# Changing a minibinder against a SPOR domain-containing protein

The surface that the binder covers is part helix and part β-sheet, with adjoining loops, and it mixes hydrophobic side chains with polar and acidic ones. It belongs to a SPOR domain-containing protein from Ferrovum myxofaciens.

Target sequence: MNENIGESAASISVMLAILGVSESEYIRTQELAFAVLRENGTKCKFIRTAIERDPDDSNVYVQMGVFASSSKVIKMECELAVRLNDALCDWHADKLIFAFTPL

Starting binder, a helical minibinder of 87 residues: MRKLRRELIRLLDEVVKERAAKKSGRYSPRLAAFIKYLFKLLFYAIKREREKDKEYVRAFAEALAEFIGDERVEKLMKKFIEEVLED

The predicted pose of the binder on its target:
């Protein structure tokens, strides 16, 4: 996997389109992620968006650093997953990943 | 690690199919999507955090295995994580 930090917004948009992830699903996912952060009173720092181009497992990965303990971050990741599962009709769970990682 | 990862993915697919085959409706495509998402989070945590925060990776793997609640997954996950974090 390439850790290319130069992924452009255009490249990300093209990959999401190829993966069948709509702009509205992306925005909704982001909204839910920030809602989880806000409700847990945690600060975050955008780290990167990475594109995995493996033909067997193509996806877009958004990494958000979170200033919280590992156990709290795991709880928040599970909370986000529950919200995505509940809110999205055609959730592309294996194509767009919003990860919280502890800082 | 690549061999154990493939075995874990295959076992996960099997567990999903077994639960989907039950008529109860308790296992659904949405639950399968939810589980896939959590496994993607785990694999990325391993890739990005195993050198920086092994306790986070271990805790996540243990929580996920417990959530799934399948003994085969719990055993294979333990072996997988021990190998990944051995270093």
């Amino acid at each position: 996997m390439n850790e290319n930090i130069g992924e452009s917004a255009a490249s990300i948009s093209v990959m999401l389109a190829i993966l069948g992830v709509s702009e509205s699903e992306y925005i909704r996912t982001q909204e839910l992620a920030f809602a989880v952060l806000r409700e847990n009173g945690t600060k975050c720092k955008f780290i990167r968006t990475a594109i995995e181009r493996d033909p067997d497992d193509s996806n877009v990965y958004v990494q958000m650093g979170v200033f919280a303990s590992s156990s709290k971050v795991i709880k928040m990741e599970c909370e986000l997953a529950v919200r995505l599962n509940d809110a999205l009709c055609d959730w592309h769970a294996d194509k767009l990943i919003f990860a919280f990682t502890p800082l | 690690m690549r061999k154990l990862r493939r075995e874990l993915i295959r076992l996960l697919d099997e567990v999903v199919k077994e639960r989907a085959a039950k008529k109860s409706g308790r296992y659904s495509p949405r639950l399968a999507a939810f589980i896939k998402y959590l496994f993607k989070l785990l694999f990325y945590a391993i890739k990005r955090e195993r050198e920086k925060d092994k306790e986070y990776v271990r805790a996540f793997a243990e929580a996920l295995a417990e959530f799934i609640g399948d003994e085969r997954v719990e055993k294979l996950m333990k072996k997988f994580i021990e190998e990944v974090l051995e270093d």

All structures and binding outcomes here are computer predictions, not measurements. Each mutant is built on the best design so far, called the reference, and compared with it. Changes are always in the binder.

## A33D

Ala33 lies in the binder's second helix. The starting design has no reliably modelled position on the target, so no contacts can be assigned to it.

The change is predicted to improve binding, and the mutant becomes the reference. Asp33 rests against the target's Trp91. Its longer side chain may help seat the helix, though this contact does not explain why an acid should suit the spot.

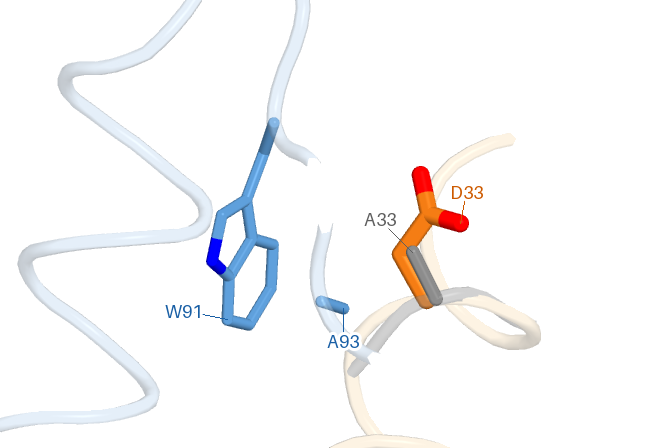
A33D near the target's Trp91 and Ala93, with the old side chain gray, the new one orange and target residues blue, as in all close-ups. These views use one predicted model apiece and draw its polar contacts as dashes; the text goes by what most predictions agree on, which may be fewer bonds.

## F34L

Next along the helix, Phe34 lies against the target's Ala81 and Val82.

Leucine is predicted to boost binding and is carried forward. It touches Ala81 and Asn85, while the binder's Arg30 gains a hydrogen bond to the Asn85 backbone. A salt bridge from the binder's Arg48 to the target's Glu52 disappears. The smaller side chain may let the helix settle differently in this particular design.

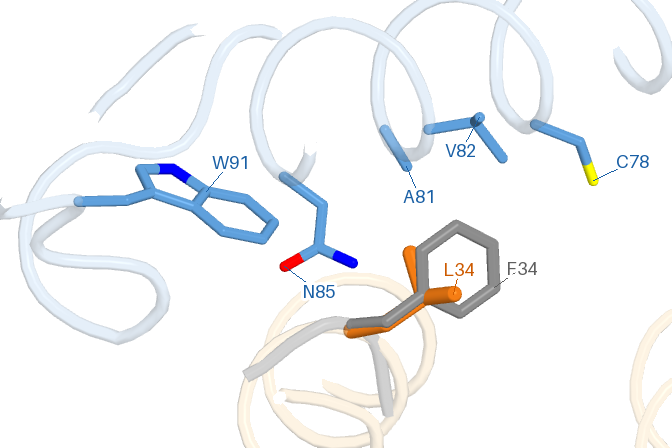
F34L beside the target's Ala81, Val82 and Asn85.

## L34I + K40A

Leu34 touches the target's Ala81 and Asn85. Lys40, farther along the same helix, forms a salt bridge with the target's Asp57 and leans on Asp94 and Ile97.

Predicted binding is essentially unchanged, so the reference stays. Ile34 adds contact with Val82. Ala40 loses the salt bridge but still touches Ile97, and its backbone hydrogen-bonds to the target's Tyr61. The binder's Tyr44 shifts from Asn59 to Gln63 and Ala99. Either the bridge matters little or the gains offset its loss.

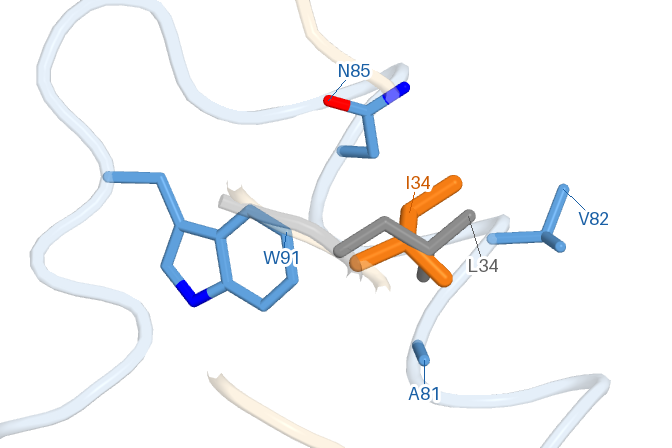
L34I beside the target's Ala81, Val82 and Asn85.

## R30K + L41V + Y44F + Y56F

In the second helix, Arg30 hydrogen-bonds to the target's Asn85 and the Leu88 backbone, and Leu41 touches Glu77, Ile97 and Ala99. Tyr44 hydrogen-bonds to the target's Asn59 and lies against Tyr61 and Ile97. In the third helix, Tyr56 covers the target's Ser70, Ile74 and Pro102 and hydrogen-bonds to the Phe100 backbone.

Together the changes are predicted to improve binding, and all four are kept. Lys30 stays with Asn85, and Val41 retains the leucine's partners. Phe44 lies on Tyr61, Gln63 and Ala99, while Phe56 adds Val73 and Thr101. Both rings give up hydrogen bonds and may pack better without their hydroxyls, but no single change can take the credit.

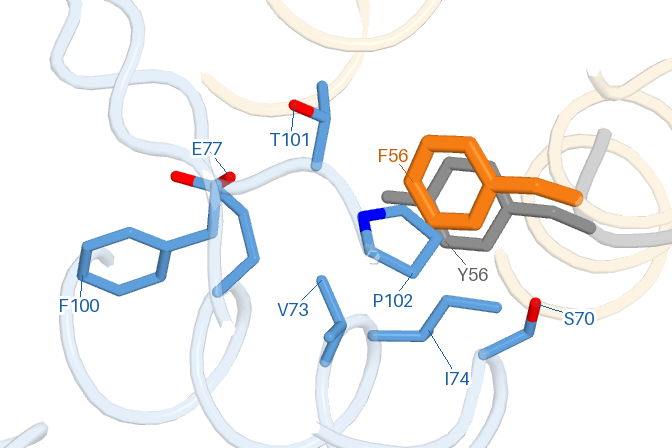
Y56F among the target's Ser70, Val73, Ile74, Phe100, Thr101 and Pro102.

## F60E

Phe60, a turn beyond Phe56, rests on the target's Ile74 and Glu77.

The mutant is predicted to bind about as well as the reference and is not kept. Glu60 still touches Ile74 but brings its negative charge close to Glu77, and the binder's Val41 loses its contacts. These look like penalties, and the binder's Leu34 reaching Asn85 is little to explain why they cost nothing overall.

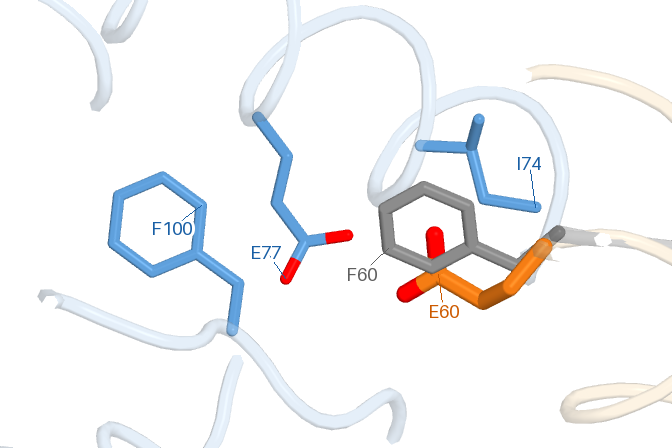
F60E next to the target's Ile74 and Glu77.

## K40R

Lys40 pairs with the target's Asp57, lies along Tyr61, Asp94 and Ile97, and hydrogen-bonds to Tyr61 through its backbone.

Arginine makes no appreciable difference to predicted binding, and lysine stays. Arg40 keeps the salt bridge and the packing, though not the backbone hydrogen bond. Either long, positive side chain appears to suit this acidic edge.

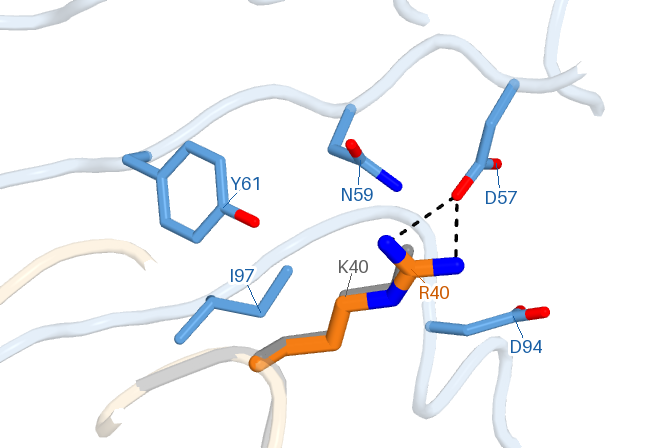
K40R near the target's Asp57, Tyr61, Asp94 and Ile97.

## L34F

Leu34 now touches the target's Ala81 and Val82, and this change restores the original phenylalanine.

Predicted binding holds level, so the reference keeps leucine. Phe34 touches the same residues. The earlier advantage of leucine therefore seems to depend on the surrounding design, which has since changed.

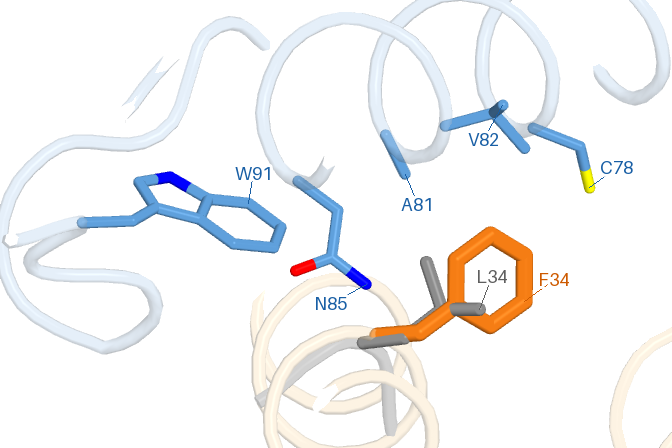
L34F beside the target's Ala81 and Val82.

## L38V + E49D

Both changes shorten side chains in the second helix. Leu38 reaches the target's Glu77, Cys78 and Ala81. Glu49 hydrogen-bonds to the target's Gln63 and rests on Thr101.

The pair is predicted to impair binding and is discarded. Val38 only grazes Ala81, and Asp49 scarcely reaches its former partners. The binder's Lys30 also loses a hydrogen bond to Asn85, and Phe56 leaves Thr101. Lost reach is the likely cause, at one position or both.

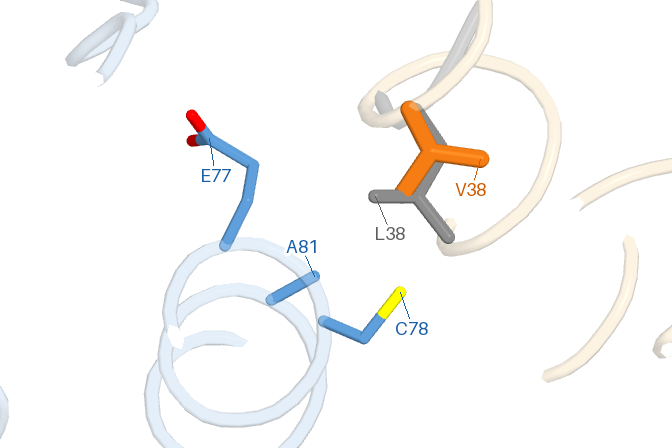
L38V facing the target's Glu77, Cys78 and Ala81.

## Y37W + E49D + F56I + A59E

Tyr37, in the second helix, sits among the target's Ala81, Leu84, Trp91, Ala93 and Ile97 and hydrogen-bonds to the Phe98 backbone. Glu49 meets Gln63 and Thr101. In the third helix, Phe56 covers the target's Ser70, Val73, Ile74, Thr101 and Pro102, while Ala59 just brushes Ile74.

This combination is predicted to diminish binding severely, and it is dropped. The binder no longer has a dependable modelled position, so no new contacts can be read. Disturbing several well-fitted side chains at once may be too much, but the blame cannot be divided.

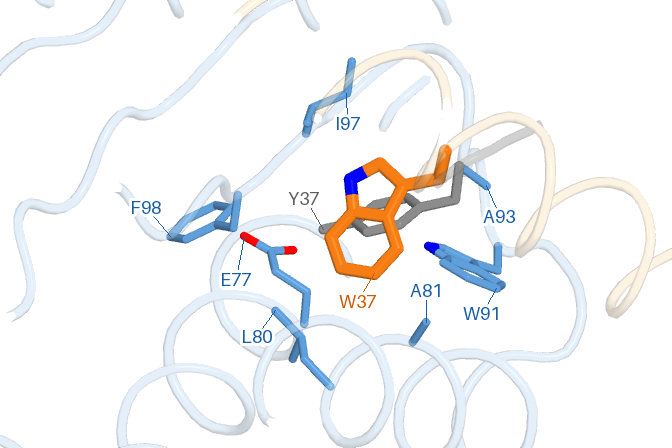
Y37W near the target's Ala81, Trp91, Ala93, Ile97 and Phe98.

## E49L + F60A

Glu49 hydrogen-bonds to the target's Gln63 and touches Thr101, while Phe60 lies on Ile74 and Glu77.

The changes are predicted to impair binding, and neither is kept. Leu49 finds no lasting contact, and Ala60 touches only Ile74. The binder's Val41 leaves Ile97 and Ala99, although Leu34 gains Asn85 and Trp91 and Tyr37 gains a hydrogen bond to Glu77. Leucine cannot hydrogen-bond to Gln63 and alanine covers little surface, so either could contribute.

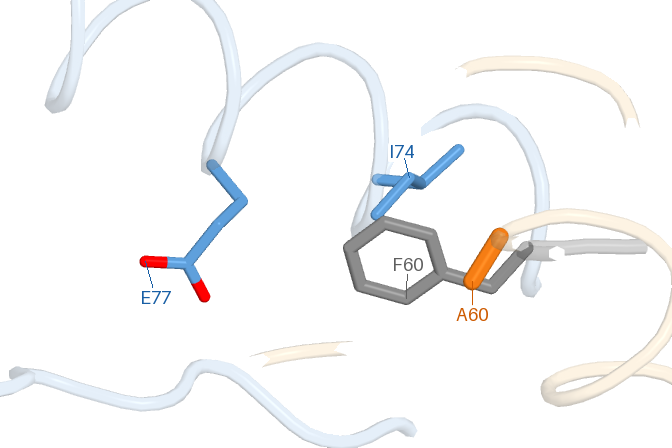
F60A next to the target's Ile74 and Glu77.

## P29K + F60M

Pro29, in the second helix, has no consistent contact with the target. Phe60 rests on the target's Ile74 and Glu77.

This mutant is predicted to boost binding and becomes the reference. Lys29 also stays clear of the target, Met60 touches only Ile74, and the binder's Val41 loses Ala99. The contacts do not explain the gain. Removing a proline may steady the helix, or flexible methionine may fit more easily.

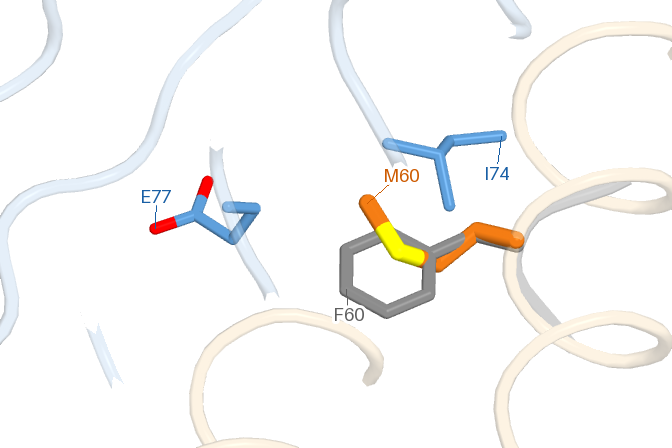
F60M next to the target's Ile74 and Glu77.

## Y37W

Here the change comes alone. Tyr37 occupies the pocket lined by the target's Ala81, Leu84, Trp91, Ala93 and Ile97 and hydrogen-bonds to the Phe98 backbone.

Tryptophan is predicted to diminish binding, so tyrosine stays. Trp37 adds packing with Leu80 and Phe98 and hydrogen-bonds to Glu77, but the bond to the Phe98 backbone is gone. Tyrosine probably matches the pocket better, filling it while satisfying a backbone polar group. Touching more residues need not mean a better fit.

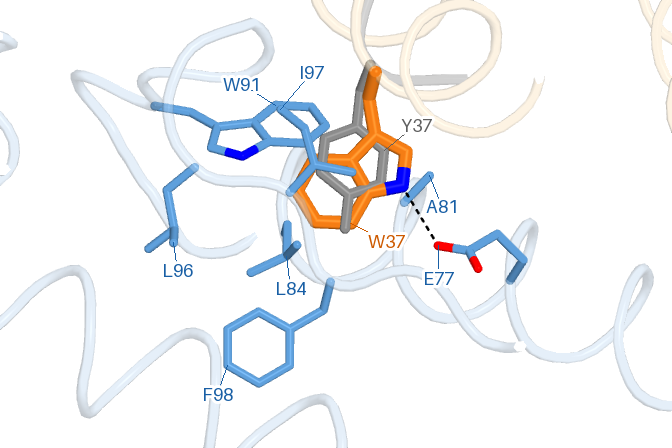
Y37W among the target's Glu77, Ala81, Leu84, Trp91, Ile97 and Phe98.

## L34I + K40P

Leu34 touches the target's Ala81 and Val82. Lys40 bridges to Asp57 and lies along Tyr61, Asp94 and Ile97.

The pair is predicted to impair binding and is set aside. Ile34 adds Asn85. Pro40 keeps Tyr61 and Ile97, with a backbone hydrogen bond to Tyr61, but loses both aspartates. The binder's Lys30 loses its hydrogen bonds to Asn85, and Asp33 leaves Ala93. L34I + K40A also removed the salt bridge, without cost in an earlier reference, so distortion of the helix by proline is the likelier cause.

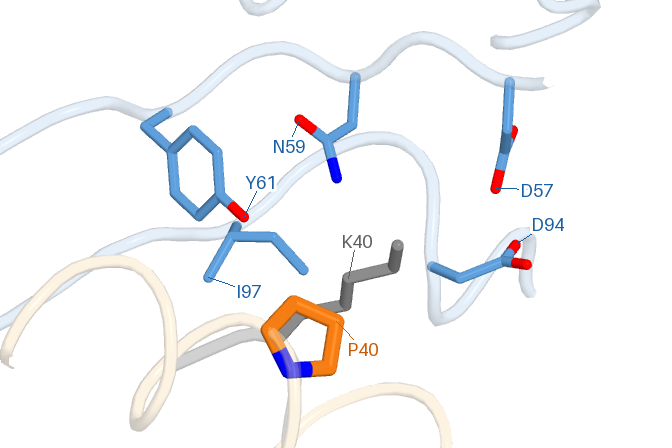
K40P near the target's Asp57, Tyr61, Asp94 and Ile97.

## D33N + L34F + Y37W + F56H

Asp33 touches the target's Trp91 and Ala93, and Leu34 touches Ala81 and Val82. Tyr37 fills its pocket and bonds to the Phe98 backbone, while Phe56 covers Ser70, Val73, Ile74 and Pro102.

Taken together, these changes are predicted to diminish binding, and the reference stands. Asn33 and Phe34 keep the same partners. Trp37 again trades the Phe98 hydrogen bond for one to Glu77, and His56 hydrogen-bonds to Ser70 but leaves Val73. The binder's Lys30 swaps a hydrogen bond to Asn85 for a salt bridge with Asp86, and Val41 loses Ile97. Y37W, unfavorable alone, may be enough to explain the result.

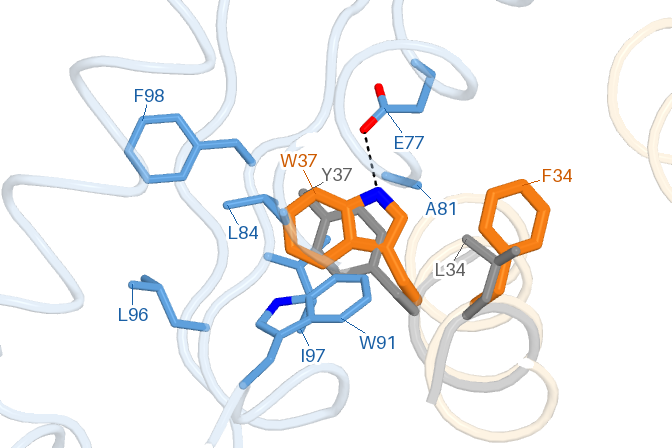
Y37W and L34F near the target's Glu77, Ala81, Leu84, Trp91 and Phe98.

## G25E

Gly25, early in the second helix, makes no sustained contact with the target.

Glutamate is predicted to improve binding and is carried forward. Glu25 stays away from the target too, but the binder's Lys30 gains a hydrogen bond to the Leu88 backbone. Glutamate favors helix more than glycine does, so it may help by ordering this stretch.

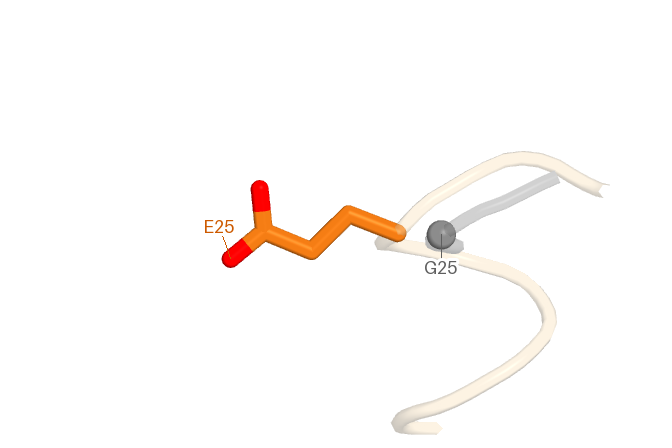
G25E, with no target residue near enough to be drawn.

## E49F

Glu49 hydrogen-bonds to the target's Gln63 and rests on Thr101.

The change is predicted to impair binding, and glutamate stays. Phe49 keeps Thr101 but cannot form the hydrogen bond, and the binder's Val41 loses Ile97. Along with the aspartate and leucine mutants, this suggests that the position needs both length and a polar tip.

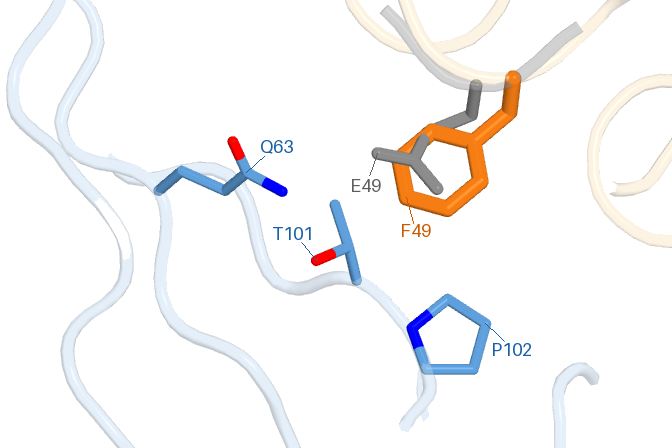
E49F near the target's Gln63 and Thr101.

## The best design and what the target wants

The best design carries G25E + P29K + R30K + A33D + F34L + L41V + Y44F + Y56F + F60M. It is predicted to bind far better than the start, with a confidently modelled interface.

Final binder: MRKLRRELIRLLDEVVKERAAKKSERYSKKLADLIKYLFKVLFFAIKREREKDKEFVRAMAEALAEFIGDERVEKLMKKFIEEVLED

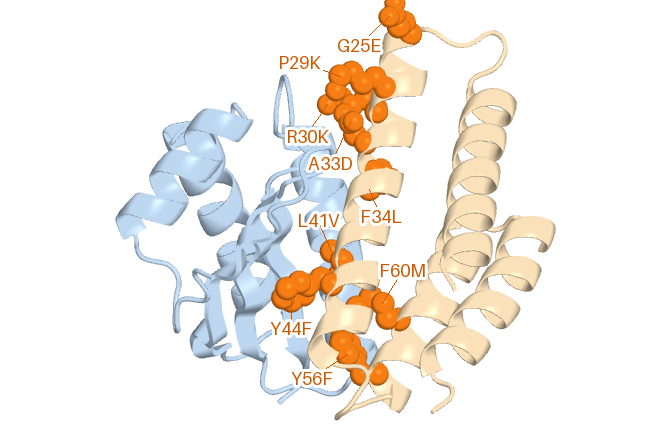
The final complex, with the target pale blue, the binder pale orange and side chains that differ from the start as orange spheres.

The predictions favor an interface carried by the binder's second helix, with support from the third. The clearest preferences are tyrosine at 37, filling the hydrophobic pocket and bonding to the target's Phe98 backbone, and glutamate at 49, reaching Gln63.

Evidence from combined changes supports leucine at 38 against the target's Cys78 and Ala81, valine at 41 on Ile97, phenylalanine at 44 on Tyr61 and Ala99, and phenylalanine at 56 over Val73, Ile74 and Pro102. At one end, Lys30 bonds to the target's Asn85 and Leu88, and Asp33 is favored over alanine beside Trp91.

Other positions are more forgiving. Position 34 accepts several hydrophobic side chains, 40 takes lysine or arginine opposite Asp57, and 60 tolerates varied residues beside Ile74. Away from the contact surface, helix-friendly residues appear helpful at 25 and possibly 29.

The predictions argue against tryptophan at 37, a short or nonpolar residue at 49, and probably proline at 40 or a shorter side chain at 38.